# Reshaping a minibinder's interface with an ADF-H domain

The target, an ADF-H domain-containing protein: MPLKLDNESELREAQAALFNINSTGGWVMLNYVGPSTVHFAAGGENFEEIVNLLEDDQIQYGVLRIGNIEEKGTLKTTVRDVFFCWIGPGVGIIEKGKKTAFLGDAQQLLQPYHADITVLNKKNFNRENILDRSHPLSGSHVID

The starting design, a 66-residue minibinder: METEEERRERRLRELEEQMAYHFSEMEDDAEEIARADGEEARYYAKEFNYNFRMFQFFLQLYLKLS

The target site includes helical residues R12, Q15, A16 and F19, strand residues R65 and D81, and loops bearing N20, I21, Q111 to H114 and H135 to L137. The binder's first helix meets N20 and I21, while its second covers most of the rest.

All structures and binding outcomes here are computed, not measured. Each mutant is compared with the parent, the best design up to that point, and substitutions always refer to the binder.

## 1. E47H + F57S

This mutant is predicted to bind much more weakly. On the parent's second helix, F57 rests against target Q15, A16, F19 and P112, while E47 only grazes target H114. The mutant cannot be placed reliably. Exchanging a large hydrophobic ring for a small polar serine is the likelier cause.

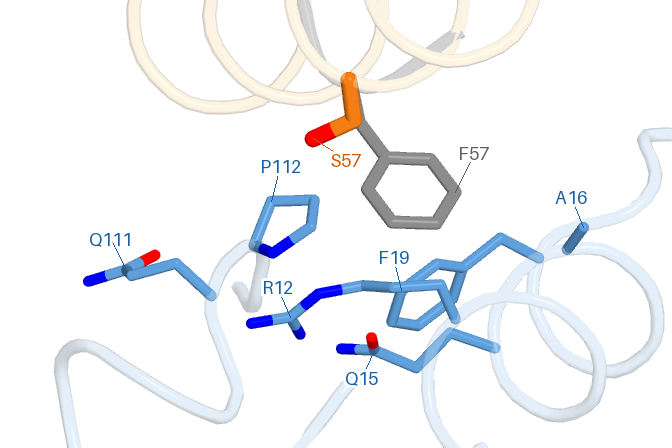
F57S overlaid on the parent's pose near target Q15, A16, F19 and P112, with the old side chain gray, the new orange and target residues blue. Dashes in these pictures mark polar contacts in a single prediction; the description keeps to bonds found in a majority of the models.

## 2. F57H + L61E

A large loss is predicted, and no dependable binding mode emerges. Histidine keeps a ring at 57, but a smaller, more polar one that may suit target F19 and P112 poorly. Glutamate also puts a charge where L61 brushed target R12 and A16, so either could contribute.

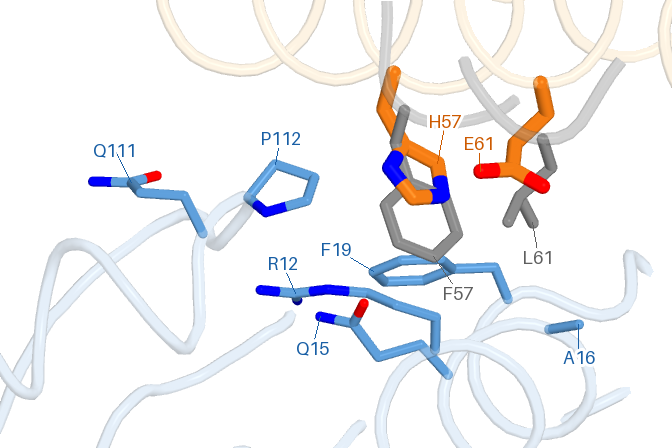
F57H + L61E near target R12, A16, F19 and P112.

## 3. D29K + Y50A

The predicted effect is strongly negative, leaving the pose uncertain. D29, on the first helix, has no lasting target contact. Y50, on the second, hydrogen-bonds to target R65 and D81 and lies against Y113 and H114. Alanine offers neither hydroxyl nor ring, which probably explains the loss.

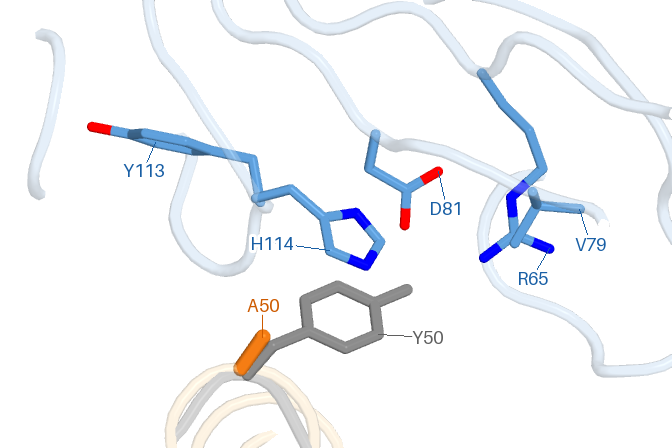
Y50A overlaid on the parent's pose near target R65, D81, Y113 and H114.

## 4. R53K + L61I

Predicted binding is essentially unchanged. Binder R53 leans on target Q111 and hydrogen-bonds to the Y113 backbone, whereas lysine only skims Q111 and P112. Isoleucine at 61 stays as peripheral as leucine. The arginine's hydrogen bond appears dispensable, and the parent is kept.

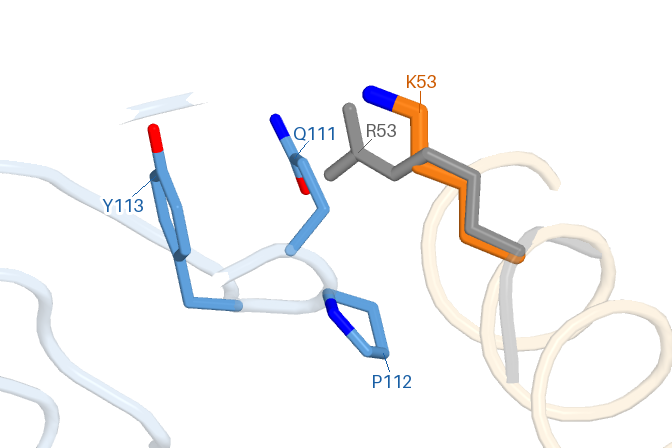
R53K near target Q111, P112 and Y113.

## 5. K46L + Y50R

This pair is predicted to bind more weakly. Arginine at 50 touches and hydrogen-bonds to target H114 but gives up R65, D81 and Y113. Leucine loses K46's faint contact with target P136. A flexible, charged chain seems a poor substitute for tyrosine, even with acidic D81 nearby.

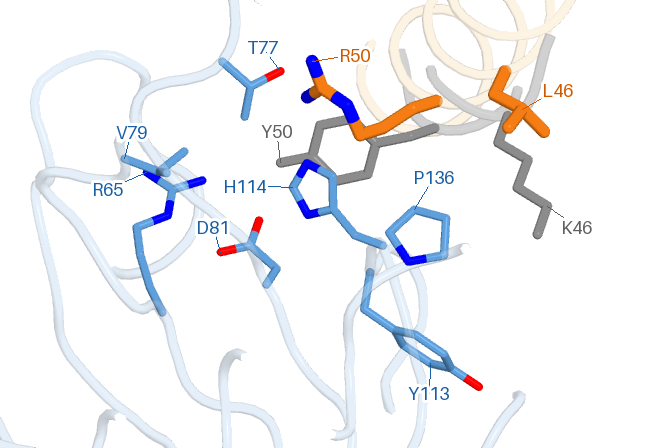
K46L + Y50R near target R65, D81, H114 and P136.

## 6. D29K + E47K

The prediction is a large loss, with no trustworthy pose. The old contacts explain little, since binder D29 and E47 hardly engage the target. Reversing two charges may be unfavorable, particularly near target K76, but neither reversal is tested alone.

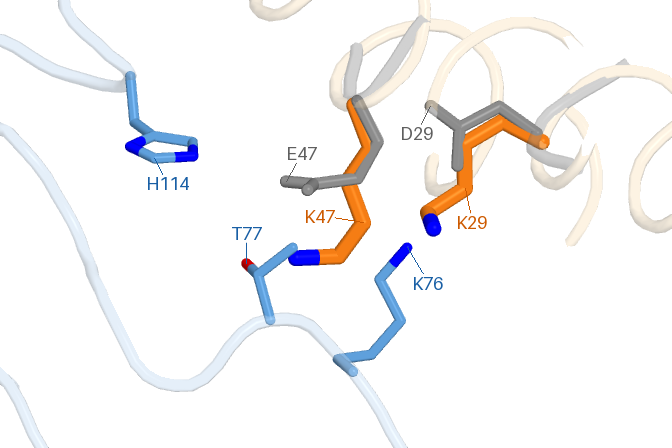
D29K + E47K overlaid on the parent's pose, with target K76, T77 and H114.

## 7. E47Q + F57L

Predicted binding weakens sharply, and the complex is again ill-defined. Glutamine removes a charge at the edge of target H114. Leucine keeps 57 hydrophobic but lacks phenylalanine's broad face, suggesting that the patch around target F19 needs shape as well as nonpolar character.

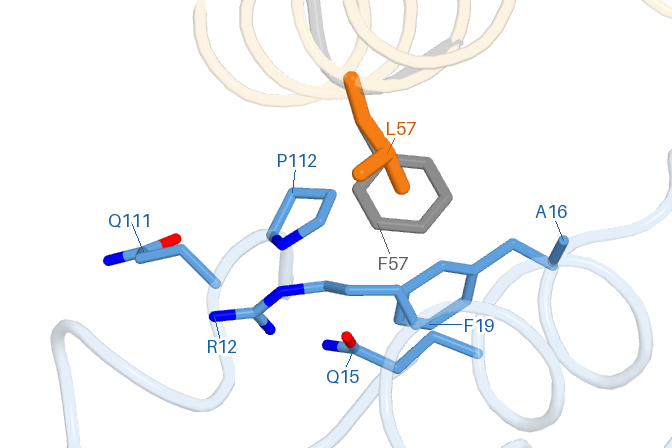
F57L overlaid on the parent's pose near target Q15, A16, F19 and P112.

## 8. R11K + E47W

The predicted effect is neutral, so the parent stays. Tryptophan settles against target H114, and binder K46 now rests on target P136. On the first helix, lysine loses R11's salt bridge to target E13. These changes may cancel, or each may matter little.

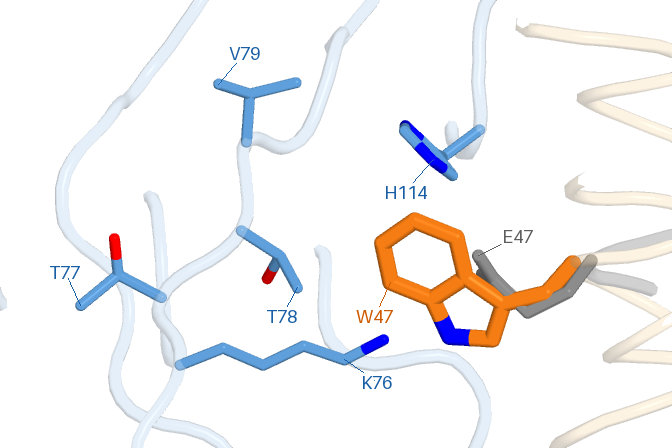
E47W near target T77, V79 and H114.

## 9. Y44E + Y50F

A loss is predicted. Position 44 has no persistent target contact before or after. Phenylalanine at 50 still lies against target Y113 and H114 but cannot hydrogen-bond to R65 or D81, which points to the tyrosine hydroxyl as a useful partner for these charged residues.

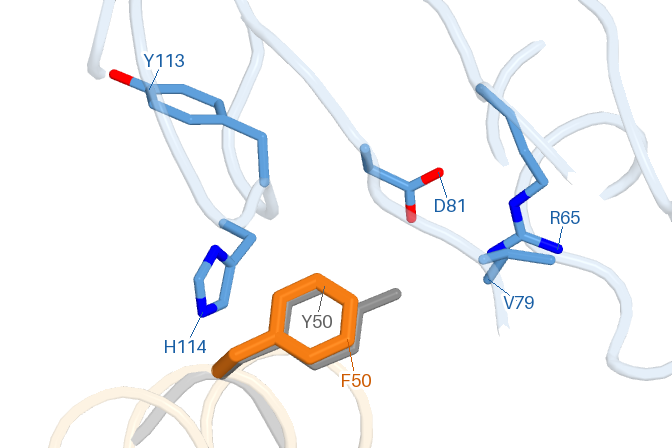
Y50F near target R65, D81, Y113 and H114.

## 10. F52A + R53Q

This mutant is predicted to bind more tightly and becomes the parent. Glutamine at 53 trades arginine's contacts with target Q111 and Y113 for packing against P112. A shorter, neutral side chain may fit this loop better. Position 52 stays off the interface, though alanine could help indirectly by favoring the helix.

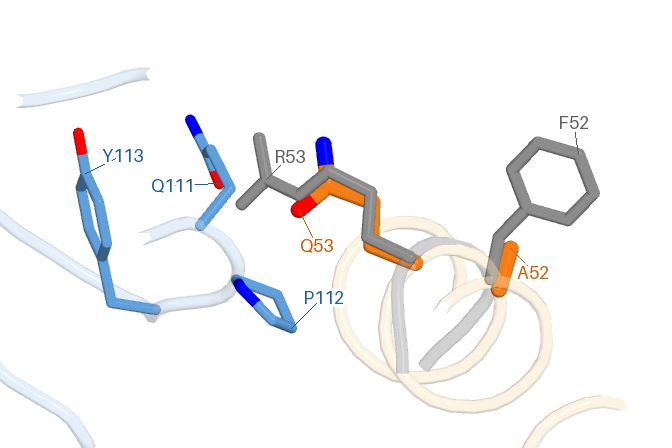
F52A + R53Q with target Q111, P112 and Y113.

## 11. Y44V + L61Q

No real change in binding is predicted, and neither substitution is kept. Valine drops Y44's glancing contact with target T74 in the current parent. Glutamine at 61 still grazes target R12 but no longer A16. Both positions look peripheral.

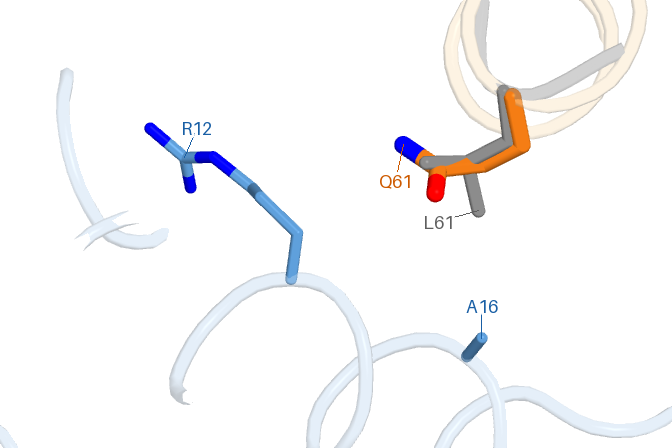
L61Q near target R12 and A16.

## 12. K46H + F58W

The result is a large predicted gain, and both substitutions carry forward. Tryptophan at 58 retains phenylalanine's contacts with target A16 and F19 and extends to N20. H46 has no lasting contact in this model, and binder Q53 slips off target P112. The larger ring, covering more of the target surface, is the likelier source of the gain.

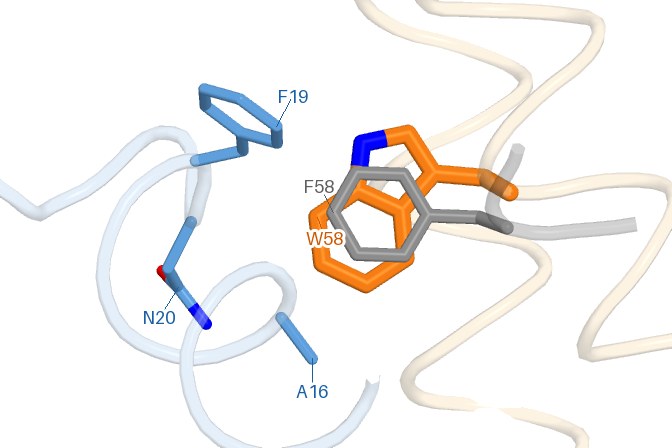
F58W near target A16, F19 and N20.

## 13. E47M + M54A

The predicted effect is positive, making this the new parent. Where E47 only brushed target T77 and H114, methionine fits against H114 and P136. Alanine at 54 gives up target F19 but keeps P112. Binder R42, Y43 and Y50 also gain contacts with target L137, H135 and P112, respectively. Less bulk at 54 and a flexible nonpolar chain at 47 may together seat the helix better.

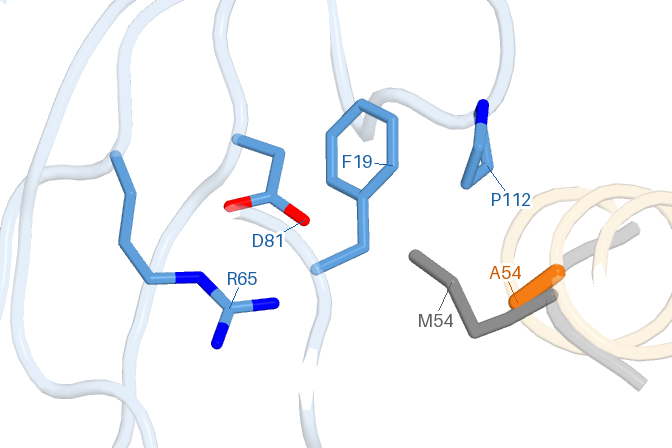
M54A near target F19 and P112.

## 14. Q18E + Y21Q

Weaker binding is predicted. On the first helix, E18 preserves glutamine's packing against target N20 and I21 and its hydrogen bond to the I21 backbone. Binder Q21 still touches target I21 too. The contacts leave the loss unexplained, although more polar side chains may suit isoleucine less well.

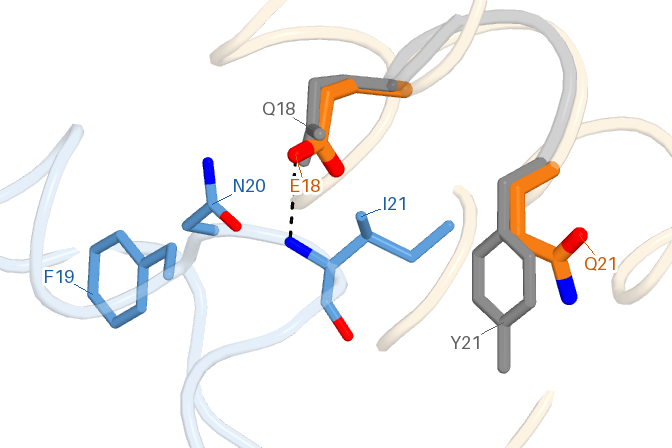
Q18E + Y21Q near target N20 and I21.

## 15. Y50F + F57Y

This pair brings a large predicted loss. F50 keeps target Y113 and H114 but loses P112 and the hydrogen bond to D81. Y57 hydrogen-bonds to the target's A16 backbone and retains F19 and P112, yet no longer packs against Q15 or A16. Binder Q53 also leaves target Q111 and P112. A hydroxyl apparently helps at 50 and may disturb the fit at 57.

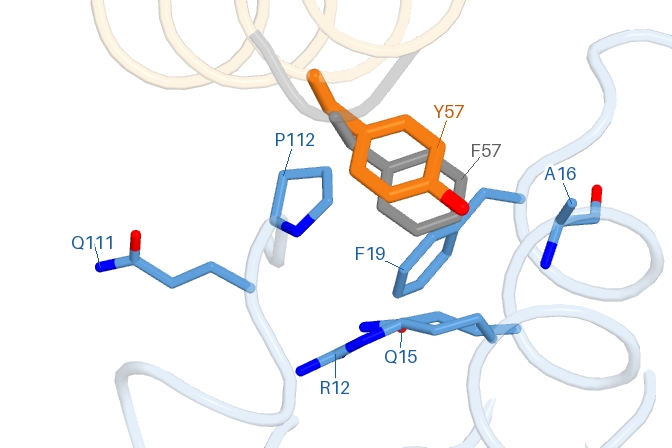
F57Y near target Q15, A16, F19 and P112.

## 16. Y50F + A54E

The mutant is predicted to bind far more weakly and has no reliable pose. Position 50 again loses its hydroxyl, while glutamate replaces the alanine against target P112. The bulkier methionine was accommodated at 54, so burying a charge there seems a likelier problem than size.

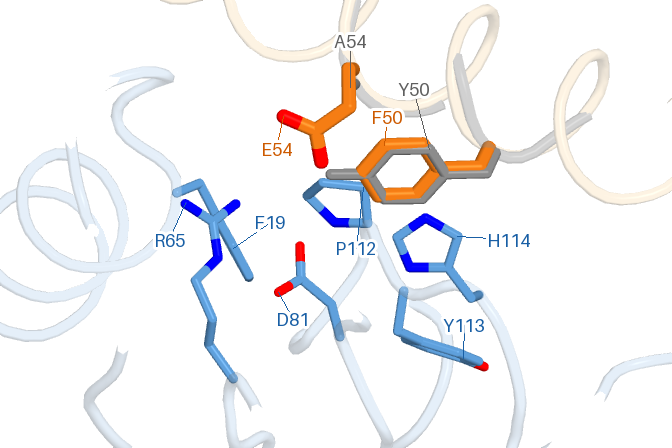
Y50F + A54E overlaid on the parent's pose near target F19, D81, P112 and H114.

## 17. Q18E + A54P

The predicted effect is strongly negative, and the binder shifts. E18 loses its hydrogen bond to the target's I21 backbone, and P54 meets target H114 instead of P112. Binder Y43 and H46 pick up target L137, but M47 leaves H114 and Y50 loses its bond to D81. Since E18 held its contacts in mutant 14, proline distorting the helix is the likelier explanation.

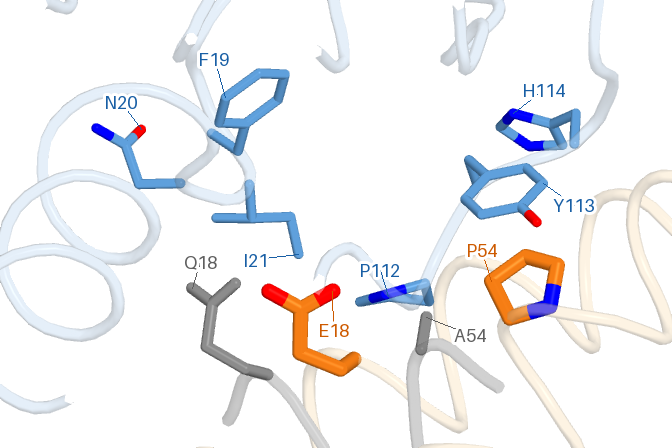
Q18E + A54P near target I21, P112 and H114.

## 18. Y43A + F57L

Predicted binding falls steeply. Alanine removes Y43's contacts with target H135 and P136, while L57 lies against target R12 and Q15, away from F19 and P112. Binder R42, H46 and W58 lose target L137, P136 and F19, respectively. Removing a ring from each end of the contact surface probably loosens the whole helix.

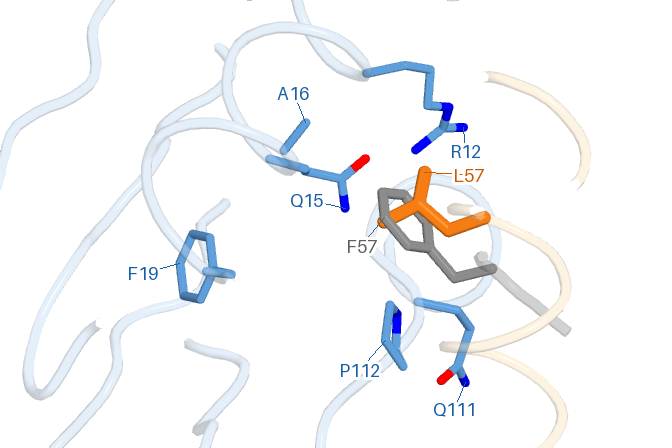
F57L near target R12, Q15, F19 and P112.

## What this target wants from a binder

The best design is mutant 13, carrying K46H + E47M + F52A + R53Q + M54A + F58W. It has a confidently modelled interface and is predicted to bind much more tightly than the starting design.

Its sequence: METEEERRERRLRELEEQMAYHFSEMEDDAEEIARADGEEARYYAHMFNYNAQAFQFWLQLYLKLS

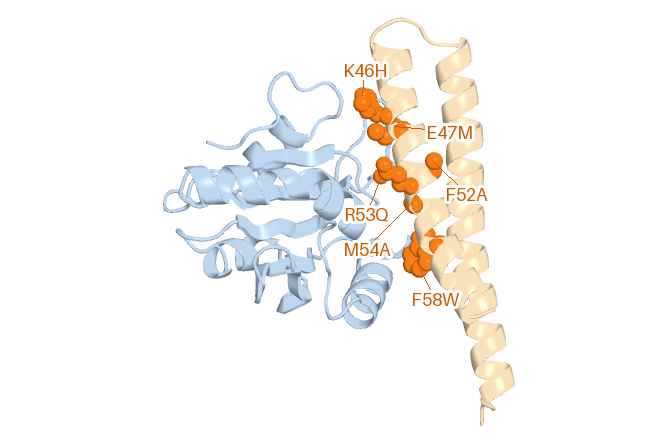
The final complex, with the target pale blue, the binder pale orange and side chains that differ from the start as orange spheres.

The predictions favor an aromatic core on the binder's second helix: tyrosine at 50, hydrogen-bonding to target D81 beside Y113 and H114; phenylalanine at 57, over A16, F19 and P112; and tryptophan at 58, reaching N20. Every mutant altering 50 or 57 shows a predicted loss, though substitutions always come in pairs, so individual contributions are inferred.

Around that core, the models favor neutral glutamine at 53 and small alanine at 54 against target P112, and methionine at 47 against H114 and P136. Binder R42, Y43 and H46 cover the target's H135 to L137 loop, while Q18, Y21 and H22 surround target I21. Positions 44 and 61 appear more forgiving.

The predictions argue against removing the hydroxyl at 50, using a smaller or more polar residue at 57, placing glutamate or proline at 54, and reversing the charges at 29 and 47 together.